A tryptophan lies exposed on the β-strands of N-acetylglutamate synthase from Actinomycetes, its broad indole ring sharing the surface with valines, histidines, threonines and arginines. This surface is the target site for a 70-residue minibinder.

The target sequence, which may be one domain of the enzyme, is: MARSLDGLVLVPVADQAPGQVGTRTRFTYHEKDGEIWAGYAGGDVVRGHLVGTREGDRLDFRYVQLKRDGTTSSGHCVSTVVELPDGRVRLEESWEWESQPGSGTSVVEQVTEHDS

The starting binder is: NENEQEARFHKQLGPAVSDLIIAKGKKKGLSEEEIQEKVDEFKDWYDSMWEGGKPLDIEEILEYVSKLIQ

Co-folded model of the target and the binder:
């Protein structure tokens, strides 16, 4: 089982849509007793929250976000927790919107100590 | 406007927290009826916080959930 997510800061890496270059959203994850949650912000996201559960290396959570253009969105995500060779955590995400049509995949990775 | 944005955010966040309560209750072996009672209690509290005009901090919400389902 990969390490705890508690206190980790993750940022999007691969699988960003075209046109999102240079926009960074930061996720601060927490984990306790099989529960996970994170706050996130950055780029077009003013404020986001996700809450859910962890079973082994599988996360199952819902998320809600407010964007700078005033829209709100909500969705559901299933993520796989992966430990990289250097010890950092990577989340491989399969998400779907609940507030609108659409689904996709994304990857977030723990920042390095120099990036924090 | 900001009030409408916050109201939509509040309305969308509630179900996410309710799903967490369901998952916690199942793990603790609560019956479906007990879980629904906890979800209903959460919803009443959650909506009363919004009607009181207080922006909701996710950590305050999760602390309430922790006390609700020990």
């Amino acid at each position: 089982m990969a390490r705890s997510l508690d206190g980790l800061v993750l940022v999007p890496v691969a699988d960003q849509a075209p046109g999102q270059v240079g926009t960074r959203t930061r996720f601060t994850y927490h984990e306790k007793d099989g529960e996970i949650w994170a706050g996130y912000a950055g780029g077009d996201v003013v404020r986001g929250h996700l809450v859910g559960t962890r079973e082994g290396d599988r996360l199952d959570f819902r998320y809600v976000q407010l964007k700078r253009d005033g829209t709100t969105s909500s969705g559901h995500c299933v993520s796989t927790v992966v430990e990289l060779p250097d010890g950092r955590v990577r989340l491989e995400e399969s998400w779907e919107w609940e507030s609108q049509p659409g689904s996709g995949t994304s990857v977030v990775e723990q920042v390095t100590e120099h990036d924090s | 406007n900001e009030n409408e944005q916050e109201a939509r955010f509040h309305k969308q966040l509630g179900p996410a927290v309710s799903d967490l309560i369901i998952a916690k209750g199942k793990k603790k072996g609560l019956s479906e009826e007990e879980i629904q009672e906890k979800v209903d209690e959460f919803k009443d509290w959650y909506d009363s916080m919004w009607e009181g005009g207080k922006p909701l901090d996710i950590e305050e919400i999760l602390e309430y959930v922790s006390k609700l389902i020990q």

All structures and changes in affinity described here come from computation, not from experiment.

In the starting model, binder helix 1 lies across the strands. Its F9 and L13 cover target H49 and V64, while its E6, D19 and K24 form salt bridges with target R47, R62 and E35, respectively. From helix 3, I58 meets target H49 and V51, and L62 rests on the tryptophan, W37. Each trial makes one or more replacements in the template, the best binder so far, and is judged against it.

The first trial makes the replacement F9M in helix 1, and predicted affinity is essentially unchanged. The phenylalanine spans target R47, H49, V64, Q65 and L66. Methionine gives up R47 and H49 but reaches T72, while binder L56 moves against target H49. A flexible nonpolar chain, helped by such adjustments, seems able to stand in for the ring. The template keeps F9.

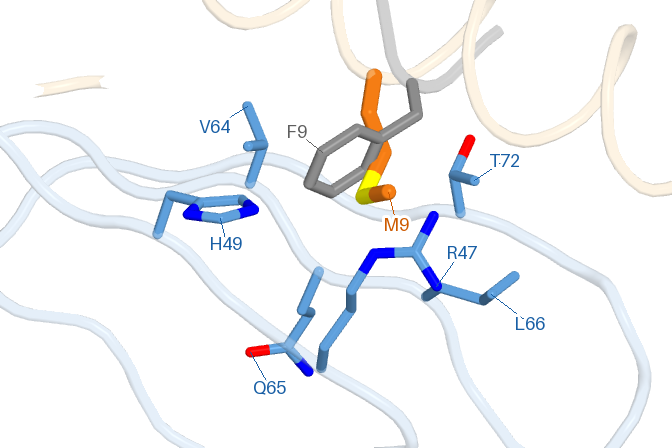
F9M is shown with the old side chain in gray, the new one in orange, and target R47, H49, V64, Q65, L66 and T72 in blue. Throughout, dashed lines are the polar contacts of just the one model drawn; the discussion ignores those that don't recur across predictions.

With L13N, one turn along the helix, predicted affinity is far lower. Leucine lies against target H49 and V64, whereas the asparagine variant cannot be placed reliably on the target, so its contacts are unknown. A plausible cause is the cost of burying a polar amide beside a valine without suitable hydrogen-bond partners. L13 stays.

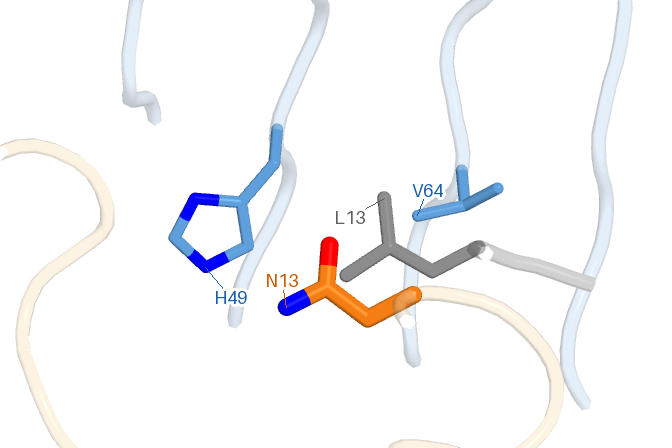
The L13N site is shown beside target H49 and V64.

The replacement A16I, also in helix 1, gives higher predicted affinity. Alanine reaches only target R62, but isoleucine extends to V51, Y63 and V64 as well. Some neighboring contacts disappear, including a hydrogen bond from the backbone of binder P15 to target R62. The larger side chain probably more than compensates by filling space over the valines and shielding them from water. This variant becomes the template.

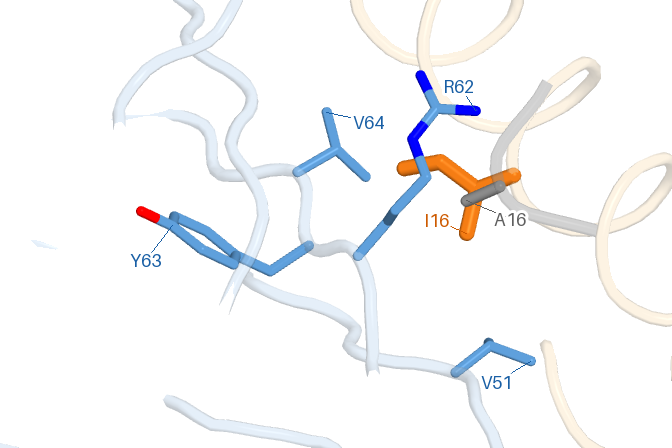
A16I is shown among target V51, R62, Y63 and V64.

Combining E6D and L13M in helix 1 with I58V in helix 3 lowers predicted affinity sharply. Aspartate preserves the salt bridge to target R47. Methionine keeps target H49 but trades V64 for V51, and residue 58 shifts from target H49 to W37. Binder I16 and L20 both lose their hold on target V51. Disturbed packing at the center may be responsible, although the three effects cannot be separated. None of the replacements is kept.

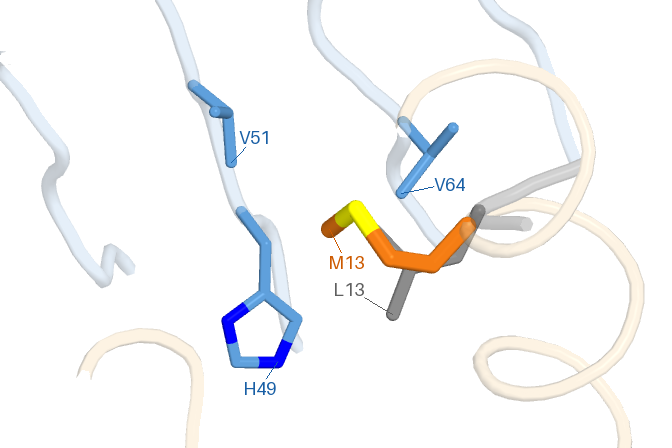
L13M is shown with target H49, V51 and V64.

Next comes L56P, in the loop before helix 3, for which predicted affinity is much lower. Neither leucine nor proline makes a steady contact with the target here, so the contacts do not explain the result. Proline restricts the backbone and lacks an amide hydrogen, and it may distort the loop that positions the helix. The template retains leucine.

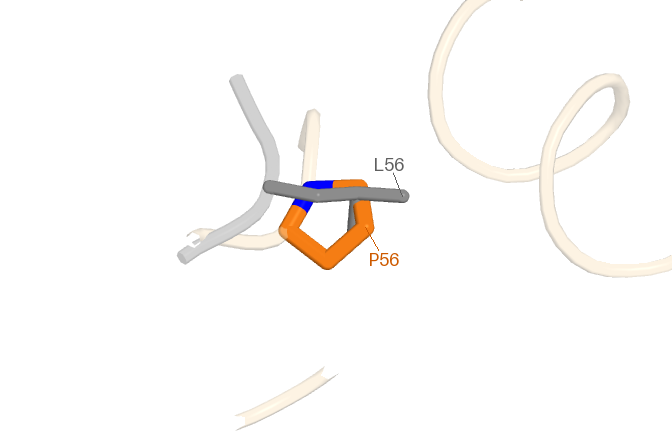
L56P is shown with no target residue near enough to draw.

When Q12L and I16G in helix 1 accompany L62M in helix 3, predicted affinity falls steeply. Leucine 12 gives up glutamine's hydrogen bond to target T72 and lies against V64 and S74. Methionine 62 keeps target W37 and adds V51. Glycine 16 only grazes target V51 and R62, vacating the space that isoleucine fills. Since glycine also tends to destabilize helices, it is the likeliest culprit, though it is not tested alone. The set is discarded.

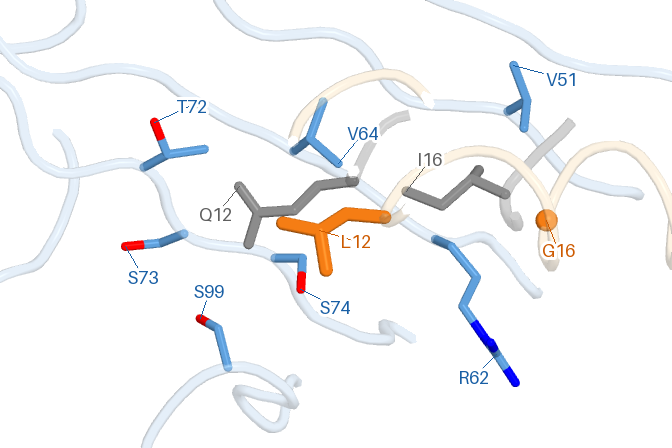
Q12L and I16G are shown with nearby target residues, including V51, R62, V64, T72 and S74.

A trial of F9V and D19L in helix 1, with L62Y in helix 3, yields far lower predicted affinity. Of the broad target patch under phenylalanine, valine reaches only L66. Leucine 19 touches target R62 but cannot form aspartate's salt bridge, and tyrosine 62 stays on target W37. Reduced coverage at position 9 and the missing charge pair could both contribute. The template is unchanged.

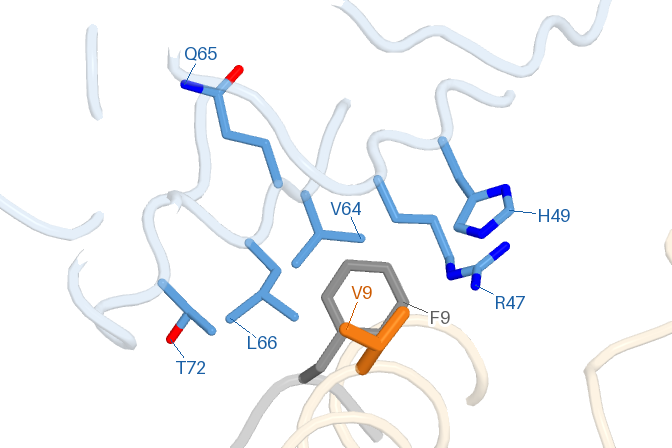
F9V is shown against target R47, H49, V64, Q65, L66 and T72.

For the helix 1 replacements E6F, R8Y and K27E, predicted affinity is lower. Phenylalanine 6 forfeits the salt bridge to target R47 and finds no steady partner. Tyrosine 8 still leans on target T72 but lacks arginine's hydrogen bonds to that residue and to the G70 backbone. Position 27 loses a marginal contact with target D33. Binder Q12 also loses its bond to target T72, so a thinner polar network is one possible explanation. These replacements are dropped.

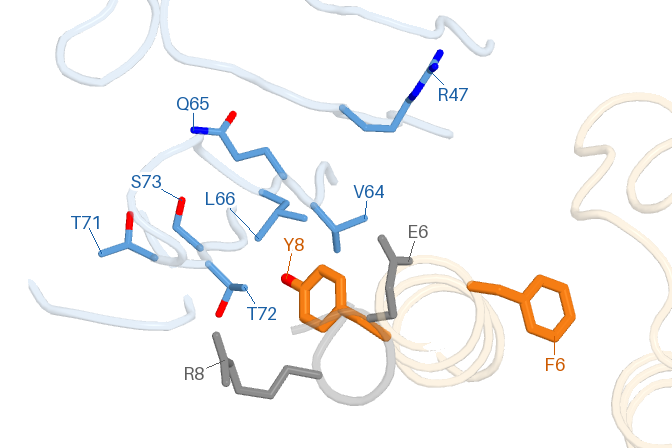
R8Y and E6F are shown near target residues including R47, L66, T71 and T72.

On its own, L20V in helix 1 makes predicted affinity much lower. Valine retains leucine's contacts with target E35 and V51 and even adds G52, so the list of partners offers no explanation. The shorter, β-branched side chain may fit less snugly, and it is generally less favorable in a helix. L20 remains.

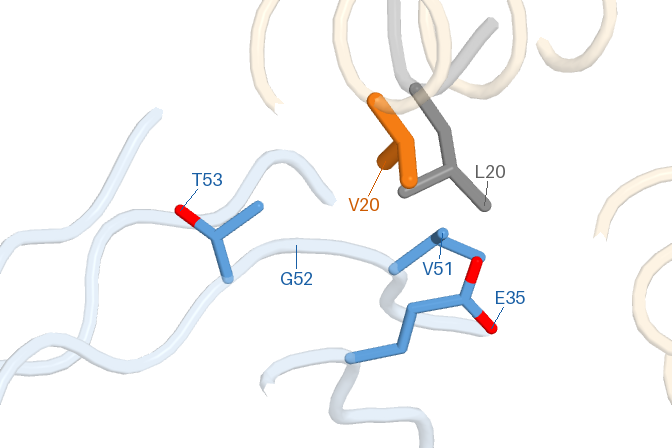
L20V is shown beside target E35, V51, G52 and T53.

Introducing L13H, D19K and A23H along helix 1 lowers predicted affinity. Histidine 13 keeps leucine's partners, target H49 and V64, and forms a hydrogen bond to H49. Histidine 23 settles against target T53, which alanine scarcely reaches. Lysine 19, however, puts a positive charge beside target R62 in place of a salt bridge. That repulsion, or the burial of a polar ring at position 13, may outweigh the added contacts. The template stands.

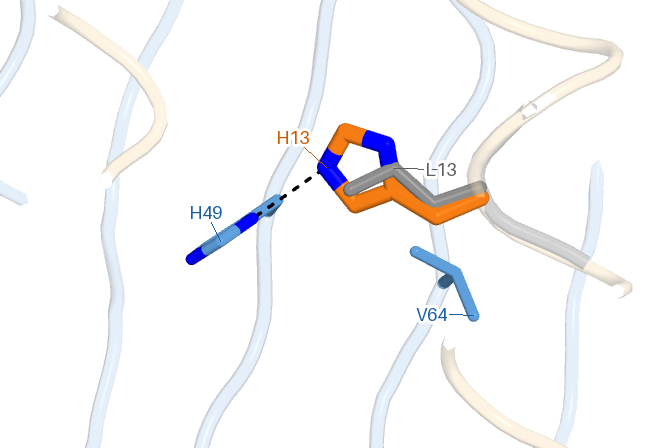
L13H is shown with target H49 and V64.

With P15E in helix 1 and E59D and L62M in helix 3, predicted affinity is higher. Glutamate 59 only brushes target H30 and W37, whereas the shorter aspartate makes a hydrogen bond to W37. Methionine 62 covers target V51 as well as W37. Position 15 remains at the fringe of target R62, but removing proline may steady the helix. Any of these could offset the contacts lost between binder Q5 and target L66 and between binder I16 and target V64. All three replacements enter the template.

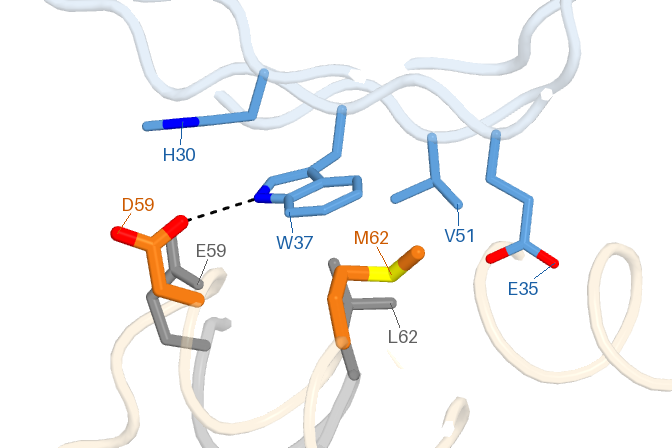
L62M and E59D are shown with target H30, E35, W37 and V51.

The helix 1 replacements Q12L and A23K, together with P55K in the loop, raise predicted affinity. Leucine 12 again keeps target V64 and exchanges the T72 hydrogen bond for contact with S74. Binder Q5 gains hydrogen bonds with target T72, while binder R8 loses its bond to target G70. Positions 23 and 55 previously have no steady partners; now K23 skims target D60, and K55 sits near the like charge of target R47.

Nonpolar contact at position 12 and the rearranged Q5 may supply the gain, but no replacement is isolated. All three are carried forward. The template now holds both Q12L and L62M, which strengthens the suspicion that glycine accounts for their earlier poor showing.

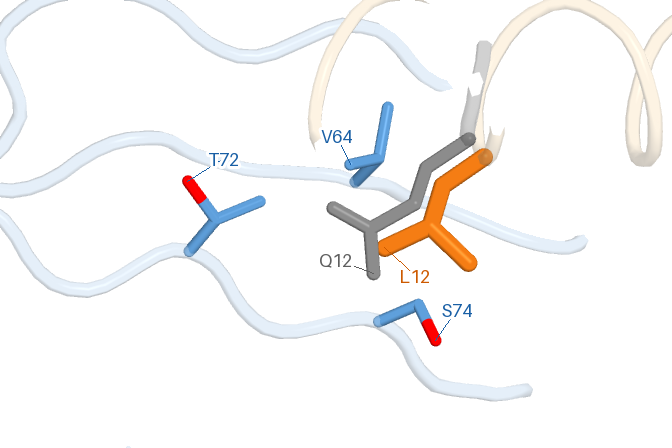
Q12L is shown beside target V64, T72 and S74.

After R8L in helix 1, predicted affinity is about the same. Arginine lies against target T72 and donates a hydrogen bond to its backbone, while leucine preserves only the packing. The bond appears to add little in this template, perhaps because water competes for it. R8 is retained.

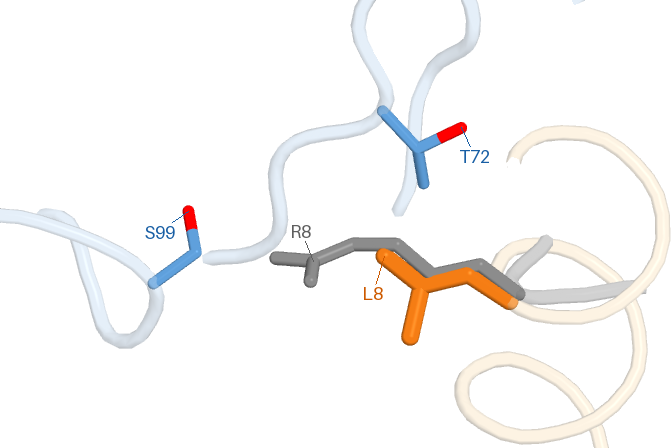
R8L is shown with target T72 and S99.

Making Q5T, E6W and R8T together, near the start of helix 1, gives lower predicted affinity. Threonine 5 forms a hydrogen bond to the backbone of target G70 but keeps only part of glutamine's bonding to T72. Tryptophan 6 replaces the salt bridge with packing against target V46, R47 and L66, and threonine 8 touches target T72 without bonding to it. Binder F9 also loses target L66. Weaker anchoring at T72 or crowding by the indole could be the cause, and the set is not adopted.

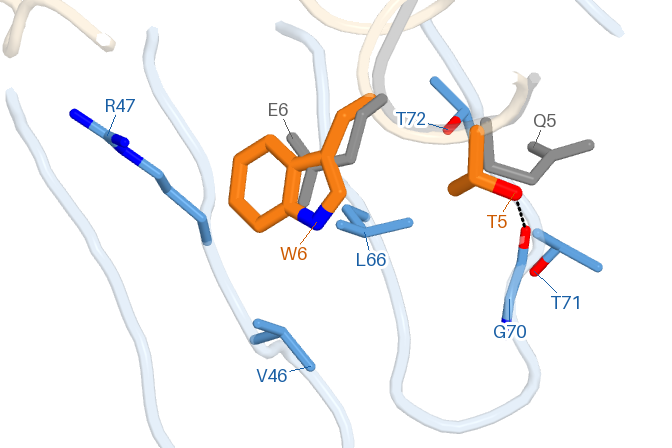
Q5T and E6W are shown among target V46, R47, L66, G70, T71 and T72.

The charge reversal E6R in helix 1 leaves predicted affinity roughly level. The salt bridge to target R47 disappears, and the new arginine makes only glancing contact with target L66. Meanwhile, the backbone of binder L56 picks up a hydrogen bond to target R47. Either this compensates or the salt bridge is worth little, as is common for pairs exposed to water. The template keeps E6.

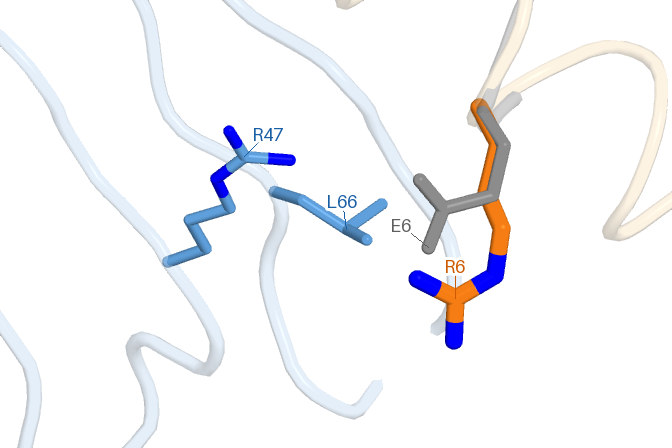
E6R is shown near target R47 and L66.

In helix 3, D59T produces no appreciable change in predicted affinity. Aspartate in the current template forms hydrogen bonds to target H30 and W37, and threonine maintains the one to W37. A short polar side chain thus seems sufficient, even without a negative charge. D59 stays.

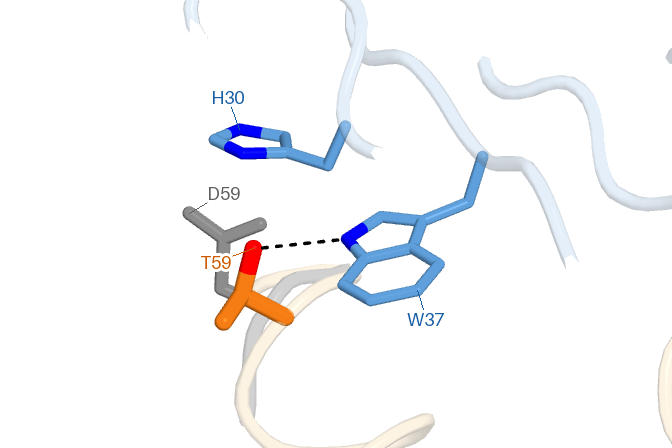
D59T is shown beside target H30 and W37.

With I16F in helix 1, predicted affinity holds about steady. Both side chains contact target R62, Y63 and V64, but the ring reaches S74 instead of V51. Binder L20 also shifts from target V51 to G52. This part of the site apparently accepts nonpolar bulk in more than one shape. Isoleucine remains in the template.

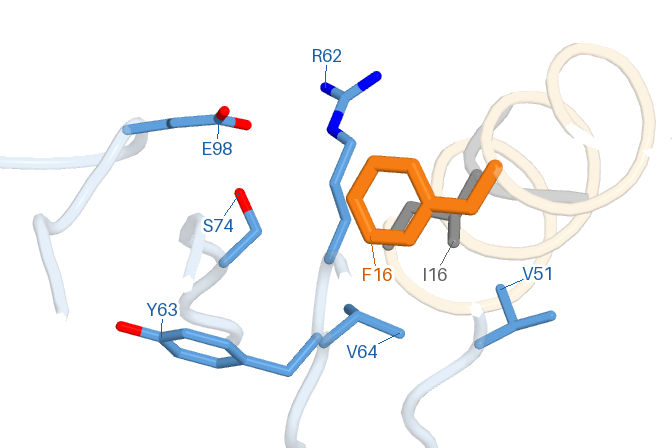
I16F is shown with target residues including V51, R62, Y63, V64 and S74.

When L12E and I16M in helix 1 are joined by K55R in the loop, predicted affinity is lower. Glutamate 12 forms a hydrogen bond to target T72 but leaves S74 and brings a charge against V64. Binder Q5 loses target T71 and part of its bonding to T72. Methionine 16 keeps all of isoleucine's partners and adds target L50, while arginine 55 no longer sits close to target R47. The costs may lie in desolvating the glutamate, displacing Q5 or ordering a flexible methionine. The template is left as it is.

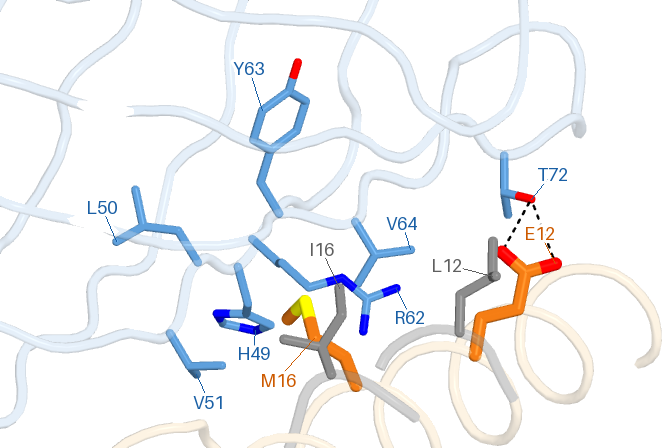
I16M and L12E are shown with target residues including L50, V51, R62, V64 and T72.

The best design overall carries Q12L, P15E, A16I, A23K, P55K, E59D and L62M. Its predicted affinity is far higher than that of the starting binder, and its interface is modelled with confidence.

Its sequence is: NENEQEARFHKLLGEIVSDLIIKKGKKKGLSEEEIQEKVDEFKDWYDSMWEGGKKLDIDEIMEYVSKLIQ

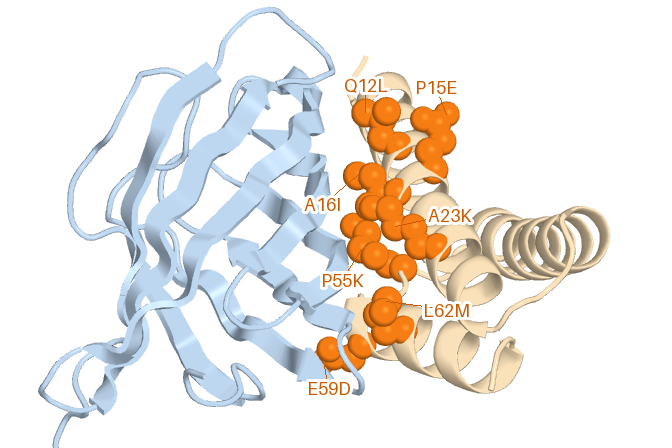
The final complex is shown with the target in pale blue, the binder in pale orange and the side chains that differ from the start as orange spheres.

For this target, the predictions favor a continuous nonpolar face on helix 1, formed by binder positions 9, 12, 13, 16 and 20 and laid over target H49, V51 and V64. Position 16 gives the clearest lesson: isoleucine improves on alanine, and phenylalanine does about as well as isoleucine. Position 9 suits a long-reaching side chain such as phenylalanine or methionine. Leucine is preferred at 13 and 20, and probably at 12, where the evidence comes only from combined replacements.

Around that face, the favored design meets target W37 with nonpolar I58 and M62 and a short hydrogen-bonding residue at 59. Binder Q5 bonds to target T72, and binder K24 pairs with target E35, although neither is tested alone. Positions 6 and 8 each tolerate the loss of a polar contact. The predictions argue against a polar residue at 13, valine at 20 and proline at loop position 56. Less directly, they also discourage glycine at 16, a small side chain at 9, a negative charge at 12 and a positive charge at 19 beside target R62.